Client: Which surface of the target, adenine phosphoribosyltransferase from Bacteroidota, does this 69-residue minibinder cover?

Target: MNSHLPIDAAIRNALVSYPNFPKPGIVFKDISPVFSNPELVKRMVSQIIKTWKTPPDVVLGIESRGFLLGSVMAYEWNRPFIMARKKGKLPGPVWQQSYNLEYNTSVLELQQNALKQNQYVLITDDVLATGGTASAAAQLVLKSGARIMGFQFLLTLENLKGSELLRTFKAPYFELTRL

Starting binder: MRLSYDFDIGGDEILEVEILIEEDGINVLFFANPNGFGTFESDDPEEVFRVIKETYEYFKKAYEEEKEQ

Predicted structure:
């Protein structure tokens, strides 16, 4: 229980590391203990509310790990939660965006009726790594005629430099902790 | 260079792989299992390819074994 630590340290300490899993040289980290700790989740919610000051019109979660943080924030703000999902998972007409910057092999989708013109959207995910999926979600928001309020992550992997890619959208991004 | 790949391991489960290639090294991120991620760093592209392949095979086999239960 790390309730006395600053929130960034509390989140880092909640992560459980498994060296050499599933293969030698990989350091695997389990995020589940963050979400299984209700007091830590309450602290995360409070910090995100303080950070943004004004609720977005809509919270967008990126499949599927962004659904956890995003749905909690949408509930707390009493705002719609919408999903950006991998190709083929959403019914009805969709906008599509590739998130493989070198090759068009992976596609993120958003239902065309999910957003209205000029709505301000907060894009959420648990981990910012290379920024590819967050960038694709941002493009889907723009294709819908909506506006990007910003990006909120649980954690950023600094070595994967996703923030450099997201800077092109000229919208703020925040994370609760960094690794 | 930034690369992102989704590998189907069965039952609509995906191994997500994100790669940043720089002059001084290659950083790889794996997303598998619902709420976890793995990181791997190497300056050898052959090692990176091998680790990605072996990680995919591990999760594919684990899925197939679970389904047989």
């Amino acid at each position: 229980m790390n309730s006395h630590l600053p929130i960034d340290a509390a989140i880092r300490n909640a992560l459980v590391s498994y060296p050499n899993f599933p293969k030698p040289g990989i350091v695997f980290k389990d995020i589940s203990p963050v979400f299984s700790n209700p007091e830590l989740v309450k602290r995360m919610v409070s910090q995100i509310i303080k950070t943004w000051k004004t609720p977005p019109d809509v919270v967008l979660g990126i499949e599927s790990r962004g659904f956890l943080l995003g749905s909690v924030m949408a509930y707390e703000w009493n705002r719609p939660f919408i999903m950006a999902r991998k190709k083929g998972k959403l019914p009805g007409p969709v906008w599509q965006q590739s998130y493989n910057l070198e090759y068009n092999t992976s596609v993120l989708e958003l239902q065309q009726n999910a957003l209205k013109q000029n709505q301000y959207v907060l894009i959420t995910d648990d981990v910012l790594a290379t920024g590819g999926t967050a960038s694709a979600a941002a493009q889907l928001v723009l294709k819908s005629g909506a506006r990007i309020m910003g990006f909120q992550f649980l954690l950023t992997l600094e070595n994967l430099k996703g923030s450099e890619l997201l800077r092109t959208f000229k919208a703020p991004y925040f994370e609760l902790t960094r690794l | 260079m930034r690369l992102s790949y989704d590998f189907d391991i069965g039952g609509d489960e995906i191994l997500e792989v994100e790669i940043l290639i720089e002059e001084d090294g290659i950083n790889v991120l794996f997303f598998a299992n619902p709420n976890g991620f793995g990181t791997f760093e190497s300056d050898d592209p052959e090692e990176v390819f091998r680790v990605i392949k072996e990680t995919y095979e591990y999760f594919k086999k684990a899925y197939e074994e679970e389904k047989e239960q």

Consultant: It spans the target's loop and strand from F21 to S32, a nonpolar patch around V127 and L157, the basic R65 and K86, and loops around Y99, T130 and K161. The binder presents a four-stranded sheet and a helix. All structures and outcomes here are computed predictions, untested by experiment.

Client: Does F40→N tend to improve or spoil binding, compared with the incumbent, our best design so far?

Consultant: It is predicted to spoil it, so the starting design stays. In the binder's fourth strand, F40 lies against target G25 and I26. Asparagine hydrogen-bonds to the G25 backbone instead, which probably cannot repay the lost nonpolar packing.

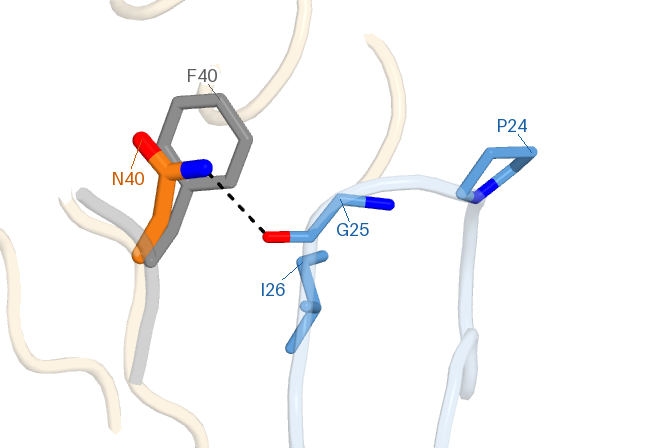
F40→N beside target P24, G25 and I26, with the old side chain gray, the new one orange and target residues blue. The close-ups each come from a single predicted structure, whose polar contacts are dashed; the discussion ignores those that don't recur across predictions.

Client: Does F40→Y make it a weaker binder?

Consultant: No, predicted binding is about unchanged, and the edit is not kept. Tyrosine retains the ring and the packing against target G25 and I26.

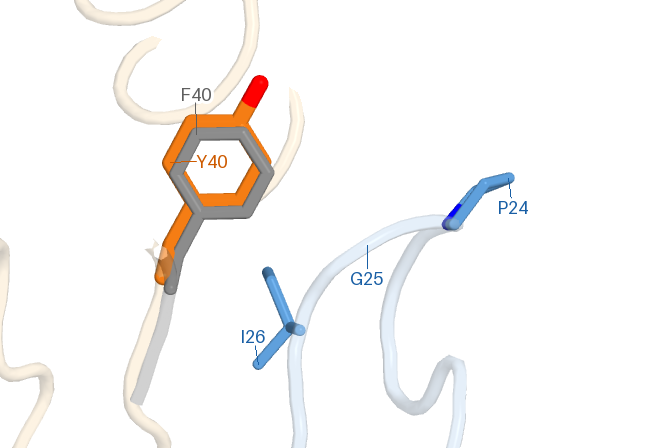
F40→Y near target G25 and I26.

Client: Categorise R2→L with E16→Y: affinity-enhancing, reducing or neutral?

Consultant: Affinity-reducing in the prediction, so both are dropped. Leucine in the first strand still touches target T130 but loses arginine's hydrogen bonds to the T130 and K161 backbone. Tyrosine in the second strand trades salt bridges with target R65 and K86 for packing on Y99 and T133. Either loss could matter.

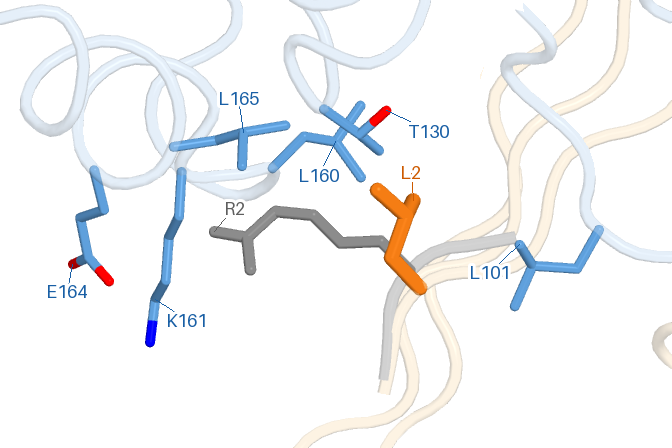
R2→L near target T130, K161 and L165.

Client: Does L3→E help or hurt?

Consultant: It seems to do neither in the model, and the incumbent stands. Binder L3 rests on target E102. Glutamate puts like charges close together, apparently at little cost.

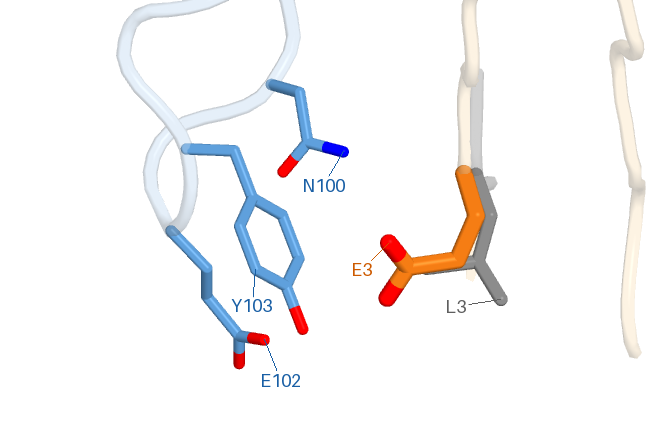
L3→E beside target E102.

Client: Is binding weaker with Y5→K?

Consultant: No, it is predicted to be much the same, so Y5 stays. This first-strand tyrosine only grazes target N100, Y103 and S106. Lysine gains a salt bridge with target E102, perhaps offset as binder L3 and S4 lose packing.

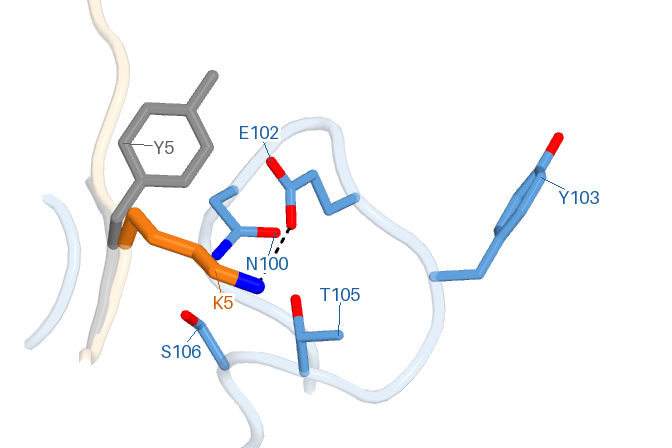
Y5→K near target N100, E102 and Y103.

Client: How would you class E18→R, L20→A and E54→K together?

Consultant: As strongly affinity-reducing by prediction, and all are discarded. In the second strand, arginine forfeits E18's hydrogen bonds to target T130 and brings positive charge near target K86. Alanine keeps contact with target L160 but loses K161. On the helix, lysine still lies against target K23. I suspect the charge reversal at 18, but it is not isolated.

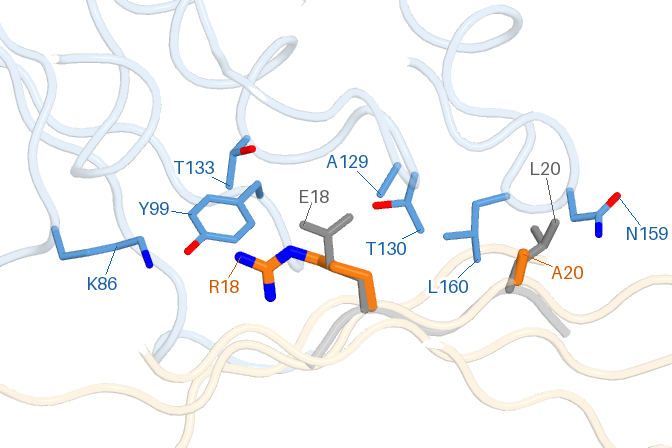
E18→R and L20→A near target K86, T130 and L160.

Client: Do R2→V and E54→D improve or spoil binding?

Consultant: Neither, the model suggests, and they are not adopted. Valine keeps only the packing on target T130, while aspartate still meets target K23. Since arginine can go here, E16→Y may explain the earlier setback with R2→L, though the replacements differ.

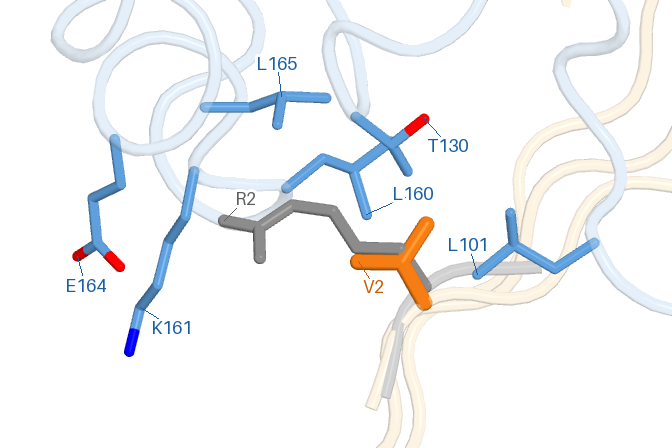
R2→V near target T130, K161 and L165.

Client: Do M1→L and F30→S weaken the binder?

Consultant: Yes, predicted binding is weaker, so the incumbent holds. Leucine touches target E102 as methionine does. In the third strand, serine gives up F30's packing on target I26, and neighbouring binder L29 loses target A129 and L157. Removing the ring plausibly unsettles this strand, though the edits come together.

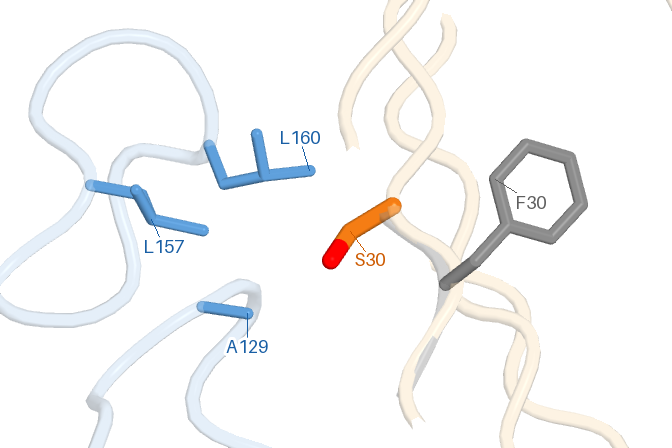
F30→S near target A129, L157 and L160, with the old binder laid onto the new pose.

Client: Which category fits F40→M?

Consultant: Affinity-enhancing, as computed, and this variant becomes the incumbent. Methionine keeps contact with target G25 but not I26. Elsewhere, binder N27 reaches target N159, Y58 reaches K23, and N35 bonds to the S32 backbone, while other packing lapses. A flexible nonpolar chain may seat better, but the contacts do not settle why.

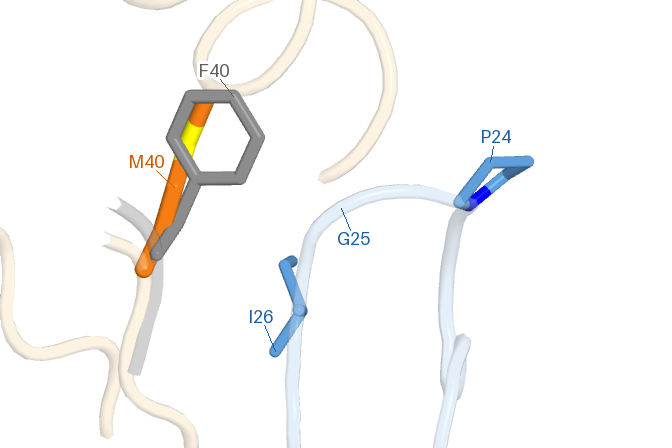
F40→M near target G25 and I26.

Client: What do G38→R and Y58→W do to binding?

Consultant: They are predicted to spoil it and are left behind. Arginine in the fourth strand packs on target I26 and F28, which glycine hardly reaches. On the helix, tryptophan keeps target P22 and exchanges K23 for F21. Binder F30 loses target I26, so the added bulk may crowd this loop.

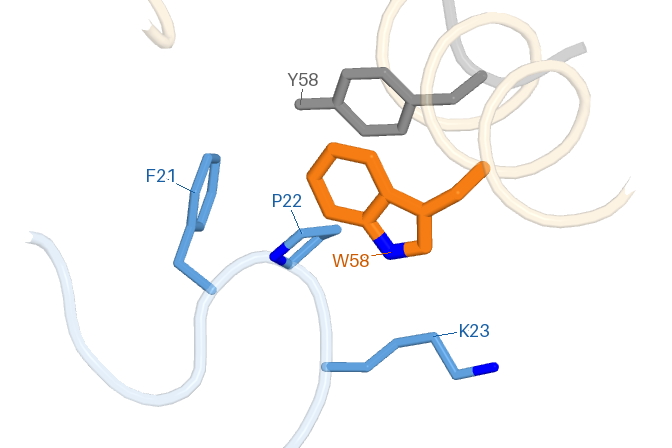
Y58→W beside target F21, P22 and K23.

Client: Is the binder weaker with L3→F, I14→V and N33→K?

Consultant: Yes, weaker in the prediction, and none is kept. The old residues at most brush target K86 and F28, and the new ones make no lasting contact. Binder D6 loses its hydrogen bond to target Y99, but the cause of the decline is unclear.

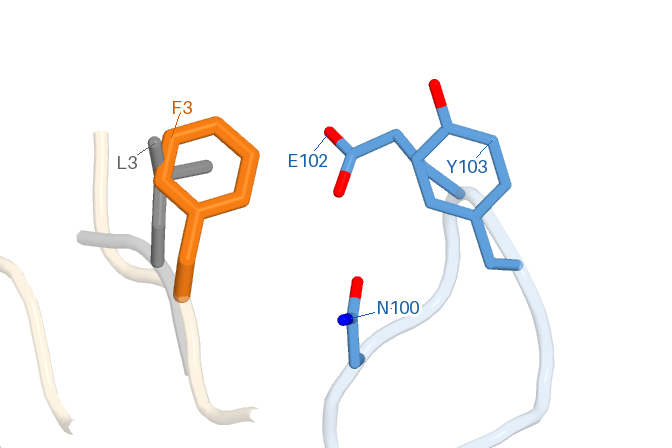
L3→F near target N100, E102 and Y103.

Client: Categorise S4→H, T39→L and Y58→F.

Consultant: Predicted affinity-enhancing, and all three enter the incumbent. Histidine in the first strand keeps packing on target Y99, adds N104, and hydrogen-bonds to S106 and, backbone to backbone, Y103 and T105. Leucine preserves the backbone bond to target V27 and packing on L157, and adds K29. Phenylalanine retains target P22 and K23. A closer fit at either 4 or 39 could explain the gain.

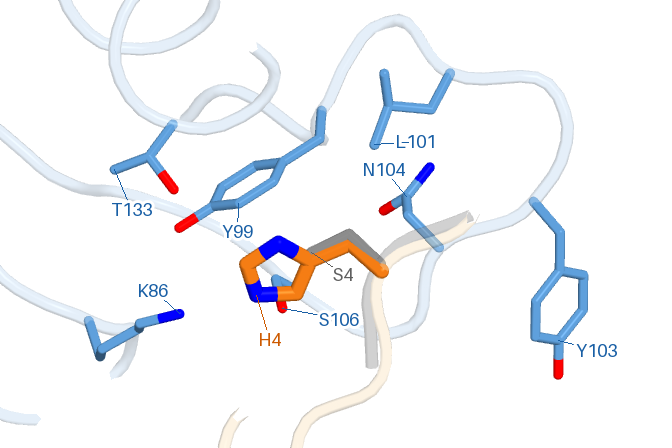
S4→H among target Y99, Y103, N104 and S106.

Client: Do F37→E and G38→M tend to help or harm?

Consultant: They are expected to harm binding greatly and are rejected. Binder F37, in the fourth strand, packs on target K29, V127, L155, L157 and L179. Glutamate keeps the K29 backbone bond but packs only on V127, gaining a salt bridge with target R65 while approaching the like-charged D126. Methionine adds packing on target P22, I26 and F28. Putting a charge in that greasy patch is the likelier cause, though crowding at 38 may contribute.

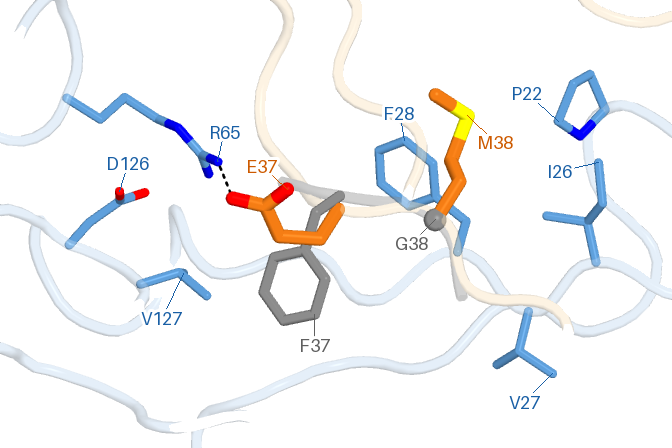
F37→E and G38→M near target I26, F28, R65, D126 and V127.

Client: Do N35→G and L39→I make it weaker?

Consultant: Yes, by prediction, so the incumbent remains. Glycine in the binder's loop keeps the backbone bonds to target I31 and S32, but may loosen the loop. Isoleucine, branching nearer the backbone, still meets target L157 but packs on V27 instead of K29. The blame cannot be divided.

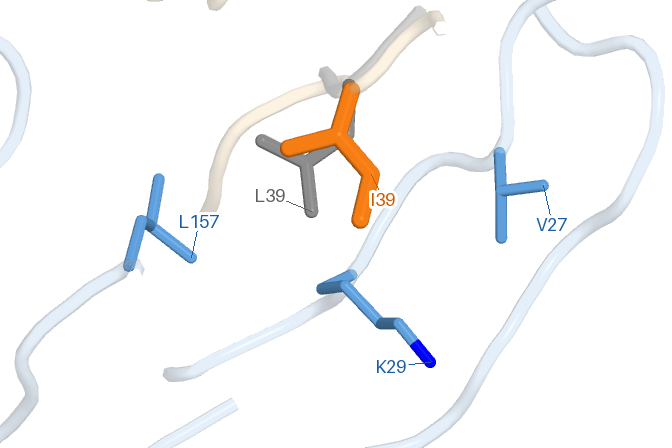
L39→I beside target V27, K29 and L157.

Client: Where do R2→S and T55→R fall?

Consultant: They are sharply affinity-reducing in the model, and neither is retained. In this incumbent, R2 bonds to the target backbone at T130, L160 and K161, forms a salt bridge with E164, and pairs with E102 and Y103. Serine merely touches T130. On the helix, arginine at 55 leaves target I26 for P22. Since R2→V is tolerated earlier, either R2 now matters more or T55→R does much of the damage.

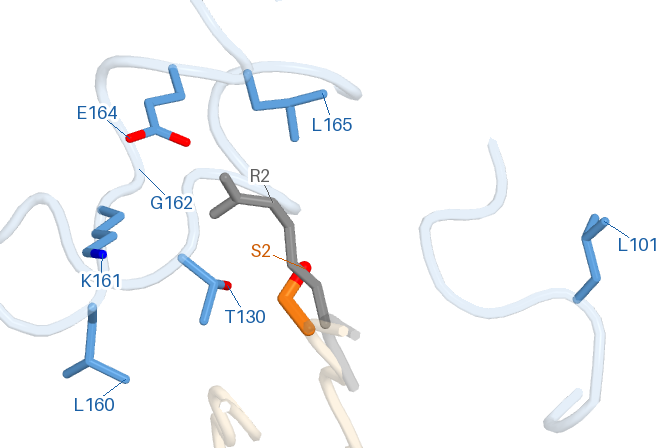
R2→S near target T130, L160, K161 and E164.

Client: Do L29→A and F59→Y improve or spoil binding?

Consultant: They are predicted to improve it, and both join the incumbent. Alanine in the third strand largely withdraws from target A129 and L157, while tyrosine on the helix keeps target P22. Binder D6 regains its hydrogen bond to target Y99. A smaller residue might let the sheet settle, but the contacts offer no clear explanation.

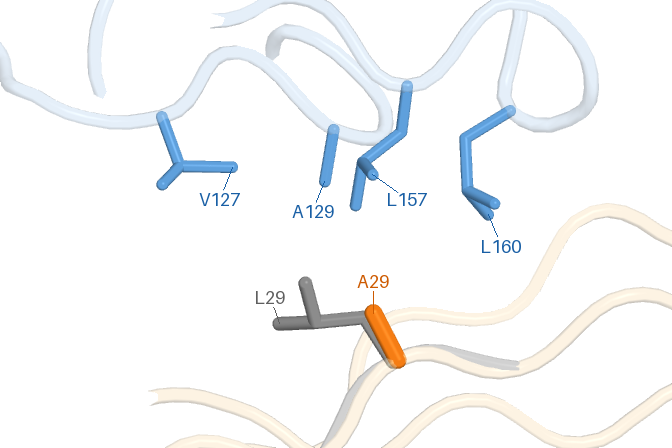
L29→A near target V127, A129 and L157.

Client: Which design is best overall?

Consultant: That last variant, carrying S4→H, L29→A, T39→L, F40→M, Y58→F and F59→Y. Its predicted binding is far better than the starting design's, with a confidently modelled interface.

Final binder: MRLHYDFDIGGDEILEVEILIEEDGINVAFFANPNGFGLMESDDPEEVFRVIKETYEFYKKAYEEEKEQ

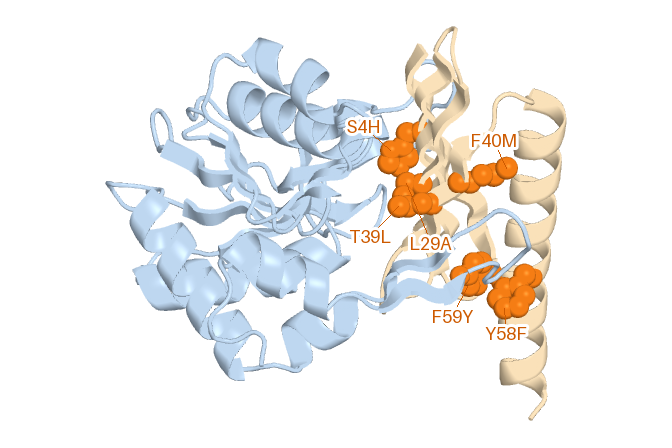
The final complex, with the target pale blue, the binder pale orange and side chains that differ from the start as orange spheres.

Client: What does this target want from a binder?

Consultant: The predictions favor an edge strand pairing with target V27 and K29, with binder F37 in the nonpolar patch and L39 alongside. They favor acids at binder 6 and 16 facing target K86, E18 bonding to T130, and L20 and E22 against K161. In the best design, binder R2 reaches target E164, H4 rests on Y99, and F30, T55, F58 and Y59 cover the target's F21 to I26 loop.

Methionine is favored at binder 40, over rings and especially asparagine. The predictions argue against charge at 37, a base at 18, bulk at 38 and a small polar residue at 30, though each of those warnings comes from combined edits.